A binder for this YdcF family protein from Catalimonadaceae faces a chemically mixed surface of helices and loops. Acidic and basic side chains lie among nonpolar ones, so covering the greasy groups risks stripping water from charges without offering them a partner.

Target sequence: MMNQEEAIQTIWNFHHMKHELQPSDAILVLGSHDTRVAERAADLWHQGMGEWLILSGGLGRLTEGLWETSEADLFREIAIERGVNEEKILVENRSTNTGENMSFTQKLLQEKGLSNLQSFIVVQKPYMERRAYATFKKHWPDKTCYITSPQLTFEQYCHSNDAEINPNAVINLMVGDLQRLWVYAERGFQIHQDIPENVREAYDTLVEAGYTHHLT

Starting minibinder, 71 residues: SMVAIQKRVMALLQALAPEFATPEAAKESAGEDVEVDPDTIGLSEEKVEEIKAKARARLEQLQREDAARRQ

Modelled complex:
Amino acid sequence: MMNQEEAIQTIWNFHHMKHELQPSDAILVLGSHDTRVAERAADLWHQGMGEWLILSGGLGRLTEGLWETSEADLFREIAIERGVNEEKILVENRSTNTGENMSFTQKLLQEKGLSNLQSFIVVQKPYMERRAYATFKKHWPDKTCYITSPQLTFEQYCHSNDAEINPNAVINLMVGDLQRLWVYAERGFQIHQDIPENVREAYDTLVEAGYTHHLT
Amino acid sequence: SMVAIQKRVMALLQALAPEFATPEAAKESAGEDVEVDPDTIGLSEEKVEEIKAKARARLEQLQREDAARRQ
Repeated sequence: MMNQEEAIQTIWNFHHMKHELQPSDAILVLGSHDTRVAERAADLWHQGMGEWLILSGGLGRLTEGLWETSEADLFREIAIERGVNEEKILVENRSTNTGENMSFTQKLLQEKGLSNLQSFIVVQKPYMERRAYATFKKHWPDKTCYITSPQLTFEQYCHSNDAEINPNAVINLMVGDLQRLWVYAERGFQIHQDIPENVREAYDTLVEAGYTHHLT
Repeated sequence: SMVAIQKRVMALLQALAPEFATPEAAKESAGEDVEVDPDTIGLSEEKVEEIKAKARARLEQLQREDAARRQ
């Protein structure tokens, strides 16, 4: 049985799909508390990786009552501060989950006369790359998806400008998000993805160690 | 600026409840009844309010500091 440090790194690395990004029709950014996602997306836009920057995410449960700004609207302001042309930004600000990110974005693109966009770079948190990809392909099986995230080691991810994220919380999250790759596929939320034997062994190791707080 | 303040409060929220920001996936919606599987760790309403109170206190602190710099 592998040790816990090996298991952590195995699952962290597995969550990264390591897509070779290609210039695409749009960059689609999925909202969260992690504003580094918006910074990554702005950098990709400046590299010419997409004409449109599409930001998707509604009000967060923890920010409701603090301000009226949705996750997508905050990410928009971050992108503008980083020099993204505001005429190239589209905002979907009502979604509350990954499936709604996809379906509400589809409706927005239809309203804007952009239903024919075919290729997307999707930006999400590192340990959610595989889930975001699987959900995208469930909703848009015929569109191209290159998935990416802020490209950080596990240790770098746990540090932020204003606070450190408890590493145990991140471990619980990536173990739970790994479990969702088969649980949500069985429930029809996502496409199926194969789980290599060593990744399953890493999962079992961390579950046996008590990292079960994000299991469904 | 308000954006800079919001970024710092979001960083606090990520540190206090990183699991809570994970969105849910939903089944294809073409007319089917779908049980939506919650994506979150089941934070109690009591814990949610505790976290929100910390975030509000931090927001107010940062707004006061920003106002003091503008004088």

All structures here are computed models, and all binding outcomes are predictions drawn from them, not measurements. Each variant is built on the current lead, initially the starting design.

## Variant 1: position 8

The first replacement is tyrosine in place of Arg8, which reaches from the binder's first helix to form a salt bridge with target Asp162. The predicted interaction loses much of its strength against the starting design. No reliable pose emerges, but a neutral ring cannot reproduce the charge pairing, which probably matters.

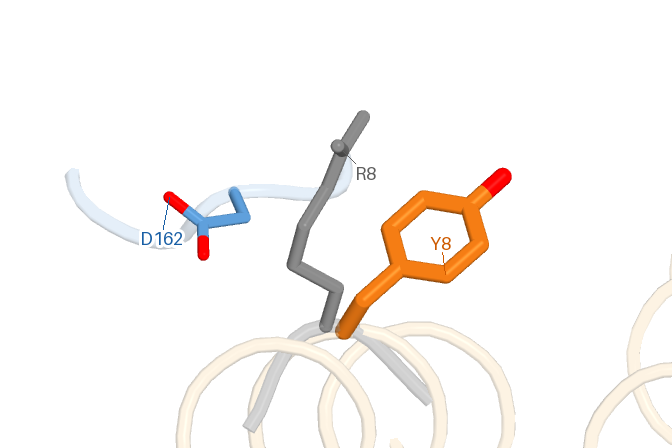
Tyrosine (orange) in place of Arg8 (gray), with target Asp162 (blue). These views use one predicted model apiece and draw its polar contacts as dashes; the text follows the consensus of the predictions, so the two can differ.

## Variant 2: positions 9 and 35

Phenylalanine goes in place of Val9, which rests against target Trp67, and isoleucine in place of Glu35, a loop residue with no consistent target partner. Carrying both, the binder is expected to attach far less firmly. Its placement becomes uncertain. Crowding at Trp67 is plausible, though neither replacement is tested alone.

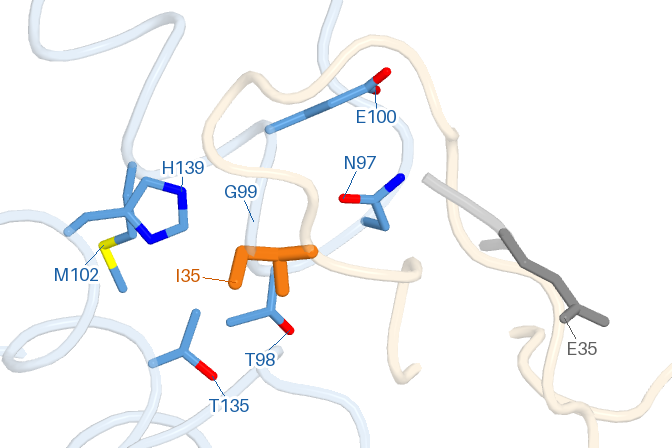
Isoleucine in place of Glu35, overlaid on the earlier pose, with target residues including Asn97, Thr98 and Gly99.

## Variant 3: positions 6, 24 and 27

This variant has aspartate in place of Gln6, arginine in place of Glu24 and serine in place of Lys27. Gln6 contacts target Trp67 and Leu74 and hydrogen bonds to Thr69. Glu24 grazes target Asn97, Thr98 and Arg131, while Lys27 has no lasting contact.

Predicted binding deteriorates sharply, leaving no dependable pose. A charge beside nonpolar groups could be costly, but the other replacements may share the blame.

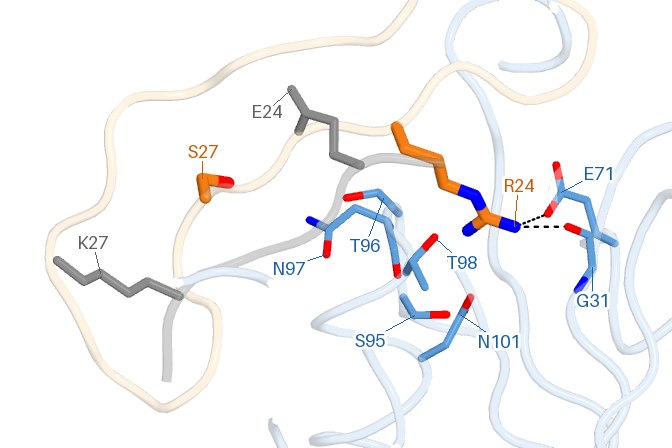
Arginine and serine in place of Glu24 and Lys27, with target residues including Thr96, Asn97 and Thr98.

## Variant 4: positions 6 and 21

Next comes methionine in place of Gln6, beside target Trp67, Thr69 and Leu74, with glutamine in place of Ala21, a loop residue touching target His33. The predicted effect is improved engagement, and this becomes the current lead.

Met6 lies against the same neighbors without the hydrogen bond, and Gln21 hydrogen bonds to target His214. The pose shifts, breaking the salt bridge from binder Glu45 to target Arg61. Either the greasier side chain or the new polar contact could explain the gain.

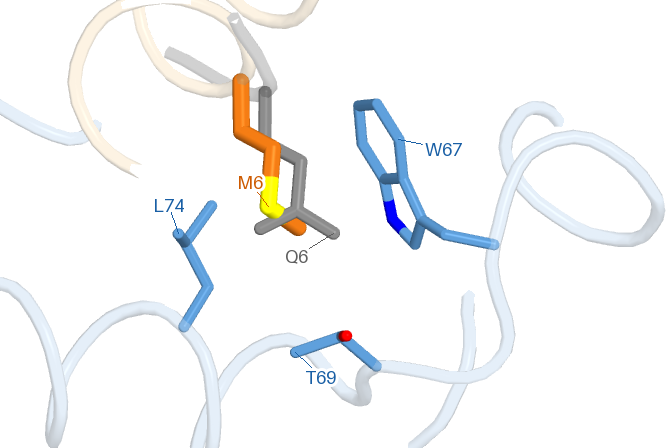
Methionine in place of Gln6, with target Trp67, Thr69 and Leu74.

## Variant 5: positions 35 and 59

Leucine goes in place of Glu35, which now contacts target Thr98 and Tyr184 and pairs with Arg131. The third helix takes phenylalanine in place of Leu59, a neighbor of target Trp67. Once both are in the sequence, predicted affinity is about unchanged, so the lead stays.

In a shifted pose, Leu35 only brushes target Asn97, Phe59 spans target Leu66 and Trp67, and binder Glu45 regains its salt bridge. Gains and losses may cancel.

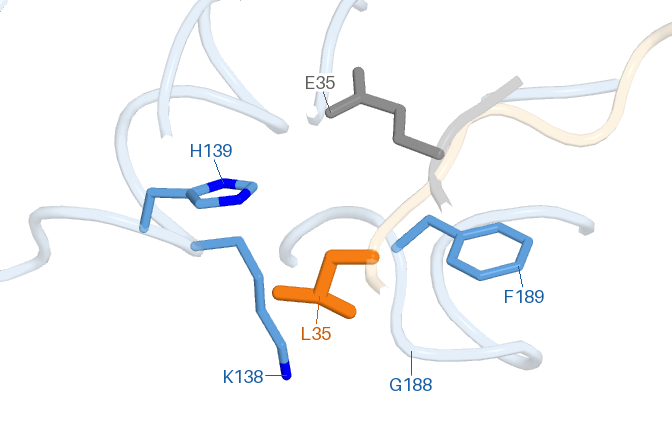
Leucine in place of Glu35, with the old binder overlaid on the new pose and target Lys138, His139, Gly188 and Phe189.

## Variant 6: position 14

The first helix receives methionine in place of Gln14, which touches target Asp34 and Ile165 and hydrogen bonds to Tyr157. The modelled interaction roughly keeps the strength of the current lead, which is retained. Met14 gives up the hydrogen bond but adds contact with target His33, suggesting that packing can substitute for polar bonding here.

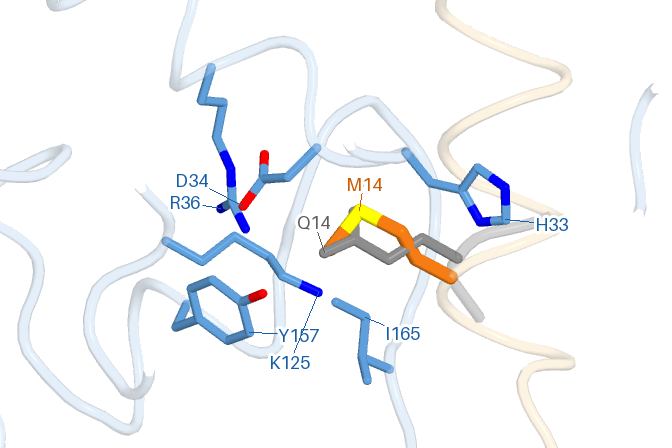
Methionine in place of Gln14, with target residues including His33, Asp34, Tyr157 and Ile165.

## Variant 7: positions 13 and 55

Alanine goes in place of Leu13, which leans on target Leu62, and glutamine in place of Ala55, which skims target Leu66. With this pair, the binder is predicted to hold far less firmly, and it finds no convincing pose. Shortening the leucine may leave a hydrophobic gap, or the larger glutamine may fit poorly.

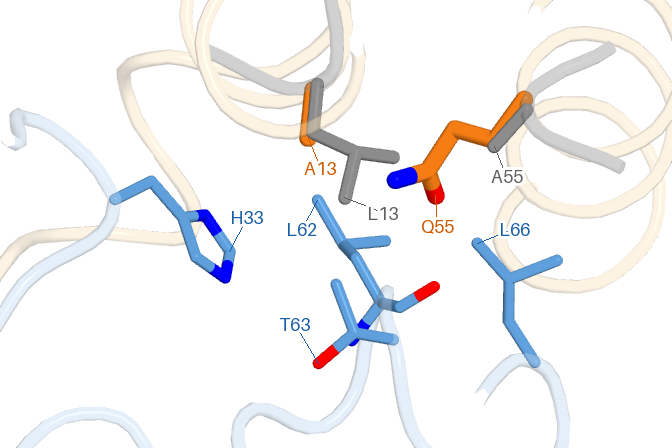
Alanine and glutamine in place of Leu13 and Ala55, with target His33, Leu62, Thr63 and Leu66.

## Variant 8: position 38

The binder's long loop takes asparagine in place of Pro38, which sits against target His214. Computed binding improves, making this the current lead.

Asn38 contacts target Met128 and hydrogen bonds to Arg131. Binder Pro23, Ala30 and Glu35 also gain contacts with target His213, Arg187 and Phe189, respectively. The polar amide and release from proline's rigid ring may both help this version of the loop settle.

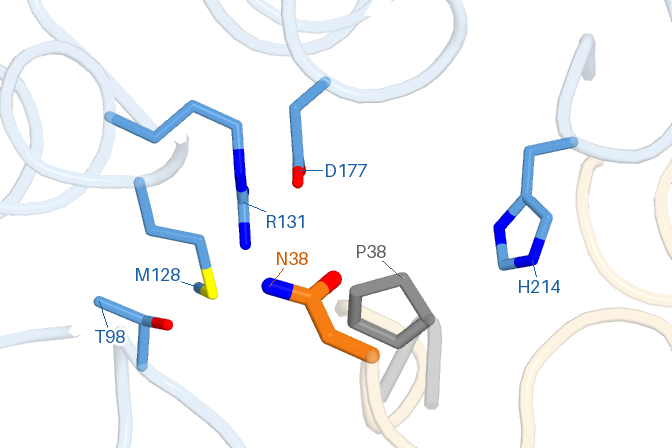
Asparagine in place of Pro38, with target residues including Met128, Arg131 and His214.

## Variant 9: position 56

Tyrosine goes in place of Arg56, a third-helix residue that hydrogen bonds to the backbone of target Gly65 and lies along Leu66. With it in the sequence, expected affinity is much lower.

Tyr56 still touches Leu66 but loses the hydrogen bond. Binder Leu13, Leu43 and Leu59 lose packing contacts too, despite new hydrogen bonds from the long loop. Arginine's long, flexible donor probably helps seat the binder against this target loop.

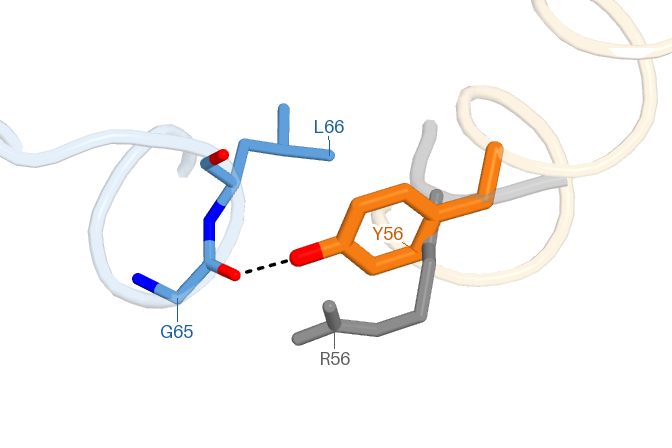
Tyrosine in place of Arg56, with target Gly65 and Leu66.

## Variant 10: positions 36 and 45

This variant has isoleucine in place of Val36, which lightly touches target Asn97 and Tyr184, and aspartate in place of Glu45, the partner of target Arg61. The predicted interaction is about as strong as before, and neither replacement is kept. Asp45 preserves the salt bridge, while the Ile36 backbone hydrogen bonds to Tyr184. Conserved side-chain chemistry probably explains the tie.

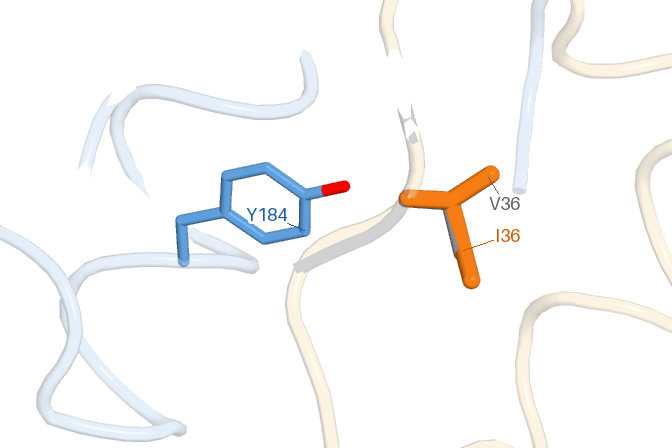
Isoleucine in place of Val36, with target Tyr184.

## Variant 11: position 14

Now tyrosine goes in place of Gln14, which hydrogen bonds to target Asp34 and Tyr157 and touches Ile165. The binder is expected to attach with similar firmness, so the lead stands.

Tyr14 spreads across target His33, Asp34, Lys125, Tyr157 and Ile165, hydrogen bonding to Tyr127 and Tyr157. Broader contact brings no clear benefit, perhaps because burying polar groups has its own cost.

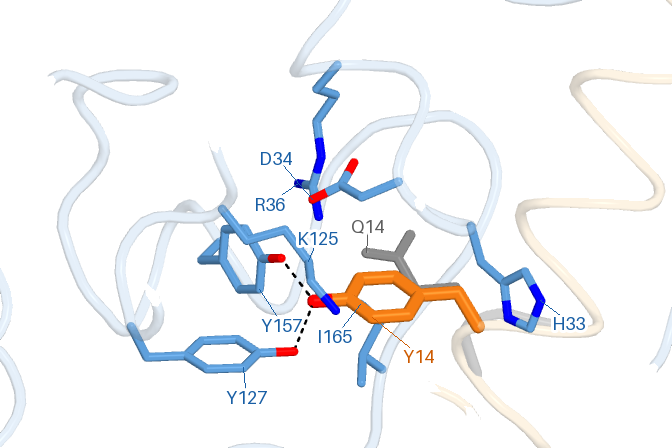
Tyrosine in place of Gln14, with target residues including His33, Lys125, Tyr127 and Tyr157.

## Variant 12: position 36

Glycine goes in place of Val36, still in glancing contact with target Asn97 and Tyr184. Predicted binding improves, and the replacement is carried forward.

Gly36 itself hardly meets the target, but binder Asn38 now bonds backbone to backbone with target Thr96 and rests against Asn97. Some polar contacts disappear, including a salt bridge from binder Asp39 to target Lys125. Glycine may permit a loop shape that branched valine and isoleucine disfavor.

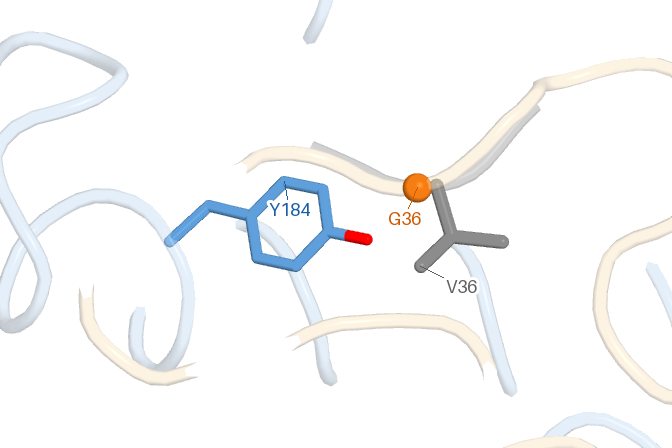
Glycine in place of Val36, with target Tyr184.

## Variant 13: positions 34, 38 and 68

The replacements are glutamate in place of Val34, proline in place of Asn38 and glutamate in place of Ala68. Val34 grazes target Phe189, Asn38 engages target Thr96 through Thr98, and Ala68 has no regular partner. Together they give higher predicted affinity and become part of the current lead.

Neither glutamate adds appreciable contact. The restored Pro38 meets target Met128, while binder Asp39 engages target Ser32, the His33 backbone and Lys125. Proline may suit the loop better now that Gly36 is present, but its contribution cannot be separated from the others.

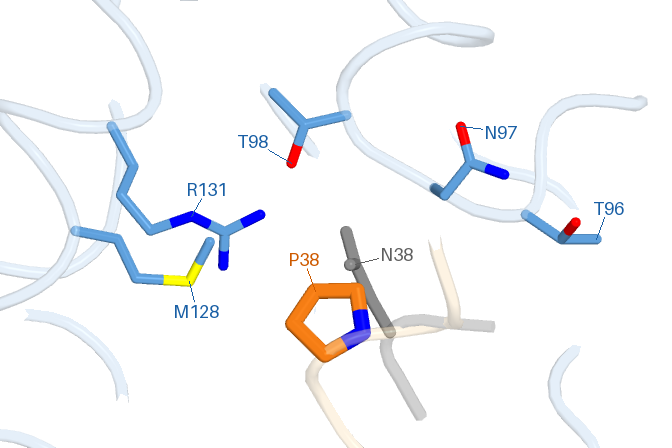
Proline in place of Asn38, with target Thr96, Asn97, Thr98, Met128 and Arg131.

## Variant 14: position 52

The third helix takes glutamate in place of Lys52, which lies across target Leu62 and hydrogen bonds to the Glu64 backbone. The effect on modelled engagement is a large reduction.

Glu52 retains only the Leu62 contact, and binder Glu19 and Gln21 lose hydrogen bonds elsewhere. A carboxylate cannot donate to a backbone carbonyl and may be repelled by target Glu64, so the charge reversal probably unsettles the fit.

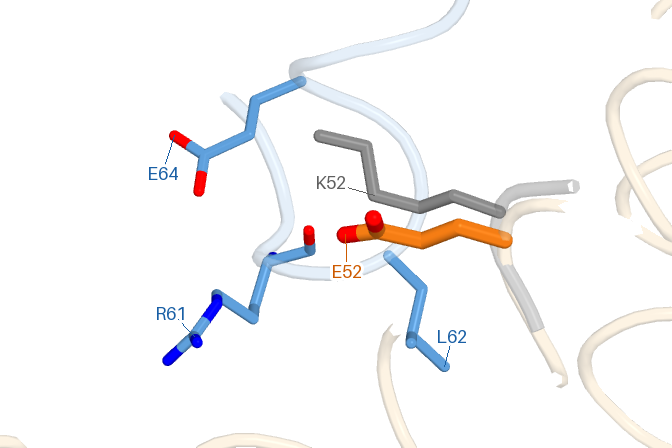
Glutamate in place of Lys52, with target Arg61, Leu62 and Glu64.

## Variant 15: positions 6, 29 and 38

Glutamine goes in place of Met6, glutamate in place of Ser29 and aspartate in place of Pro38. Met6 covers target Trp67, Thr69 and Leu74, Ser29 brushes target Arg61, and Pro38 touches target Met128. Once these replacements are in, predicted affinity is lower.

Gln6 recovers its hydrogen bond to Thr69, Glu29 pairs with target Arg180 and Arg187, and Asp38 bonds to target Thr96 and Thr98. However, binder Asp39 loses its hold on target Ser32, His33 and Lys125. That loss, or the removal of methionine, may outweigh the new polar contacts.

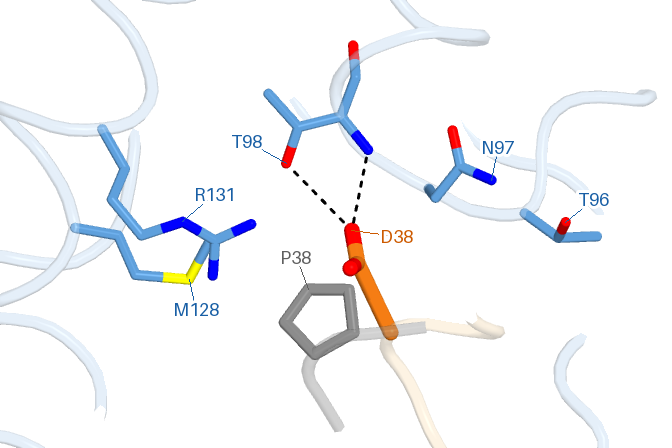
Aspartate in place of Pro38, with target Thr96, Asn97, Thr98, Met128 and Arg131.

## Variant 16: positions 7 and 21

Here tyrosine stands in place of Lys7 and threonine in place of Gln21. Lys7 forms a salt bridge with target Glu39 and runs along Thr35 and Ile78, while Gln21 hydrogen bonds to target His214. The predicted interaction is far weaker than the current lead's.

Tyr7 keeps only Ile78, Thr21 scarcely reaches His214, and binder Thr40 and Leu43 lose backbone bonds to target Arg61. Each replacement removes a polar contact, so either could be responsible.

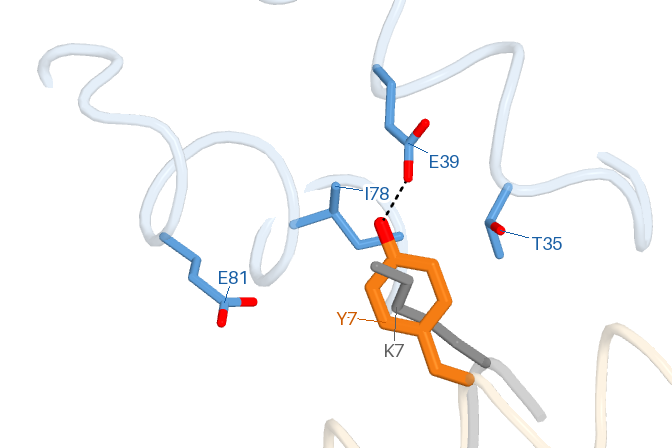
Tyrosine in place of Lys7, with target Thr35, Glu39, Ile78 and Glu81.

## Variant 17: positions 35, 52 and 58

Leucine goes in place of Glu35, asparagine in place of Lys52 and lysine in place of Arg58. Glu35 hydrogen bonds along target Asn97 through Gly99, touches Tyr184 and Phe189, and pairs with Arg131. Lys52 contacts target Leu62 and Glu64, and Arg58 pairs with target Asp162. Carrying these replacements, the binder is expected to attach much less firmly.

Leu35 retains only Asn97 and Phe189, and Lys58 has no stable contact. Asn52 still bonds to the target backbone but lacks lysine's charge. The missing salt bridges may contribute, although Leu35 is tolerated in variant 5 and cannot be singled out.

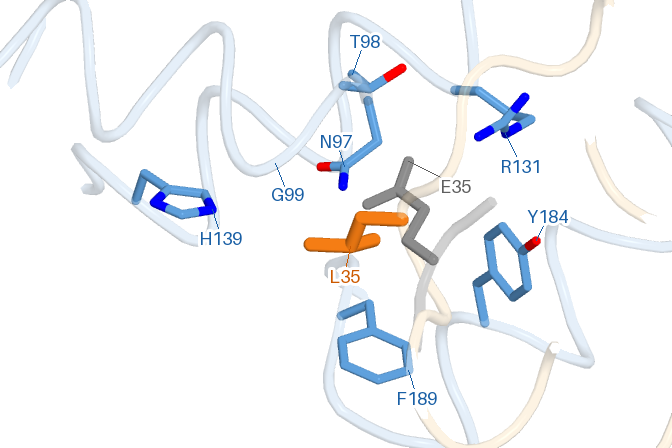
Leucine in place of Glu35, with target residues including Asn97, Thr98, Arg131 and Phe189.

## What the predictions favor

The best design is variant 13, with far better predicted binding than the start. It differs by Met6, Gln21, Glu34, Gly36 and Glu68, with position 38 back at proline.

Final sequence: SMVAIMKRVMALLQALAPEFQTPEAAKESAGEDEEGDPDTIGLSEEKVEEIKAKARARLEQLQREDAERRQ

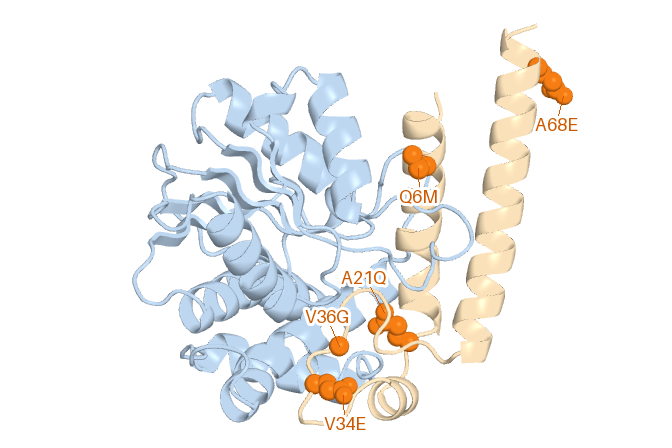
The final complex, with the target pale blue, the binder pale orange and side chains that differ from the start as orange spheres.

The predictions favor nonpolar cover for target Leu62, Trp67 and Leu74, supplied by binder Met6, Val9, Met10 and Leu13 in the first helix and Val48, Ile51 and Leu59 in the third. Around it they favor long, positive side chains: Lys7 for target Glu39, Arg8 and Arg58 for target Asp162, and Lys52 and Arg56 for the target backbone at Glu64 and Gly65.

In the binder's loops, the favored arrangement has Gln21 reaching target His214, acidic Glu35 and Asp39 facing target Arg131 and Lys125, and a flexible glycine at position 36. The preference at position 38 appears to depend on its neighbors, while helix position 14 accepts glutamine, methionine or tyrosine.

The clearest things to avoid are tyrosine at binder position 8 or 56 and glutamate at 52. Combined replacements also caution, less directly, against enlarging Val9, trimming Leu13, putting an acid at position 6 or removing the charge at 7. Extra contacts alone do not ensure stronger predicted binding, especially when existing ones are lost in exchange.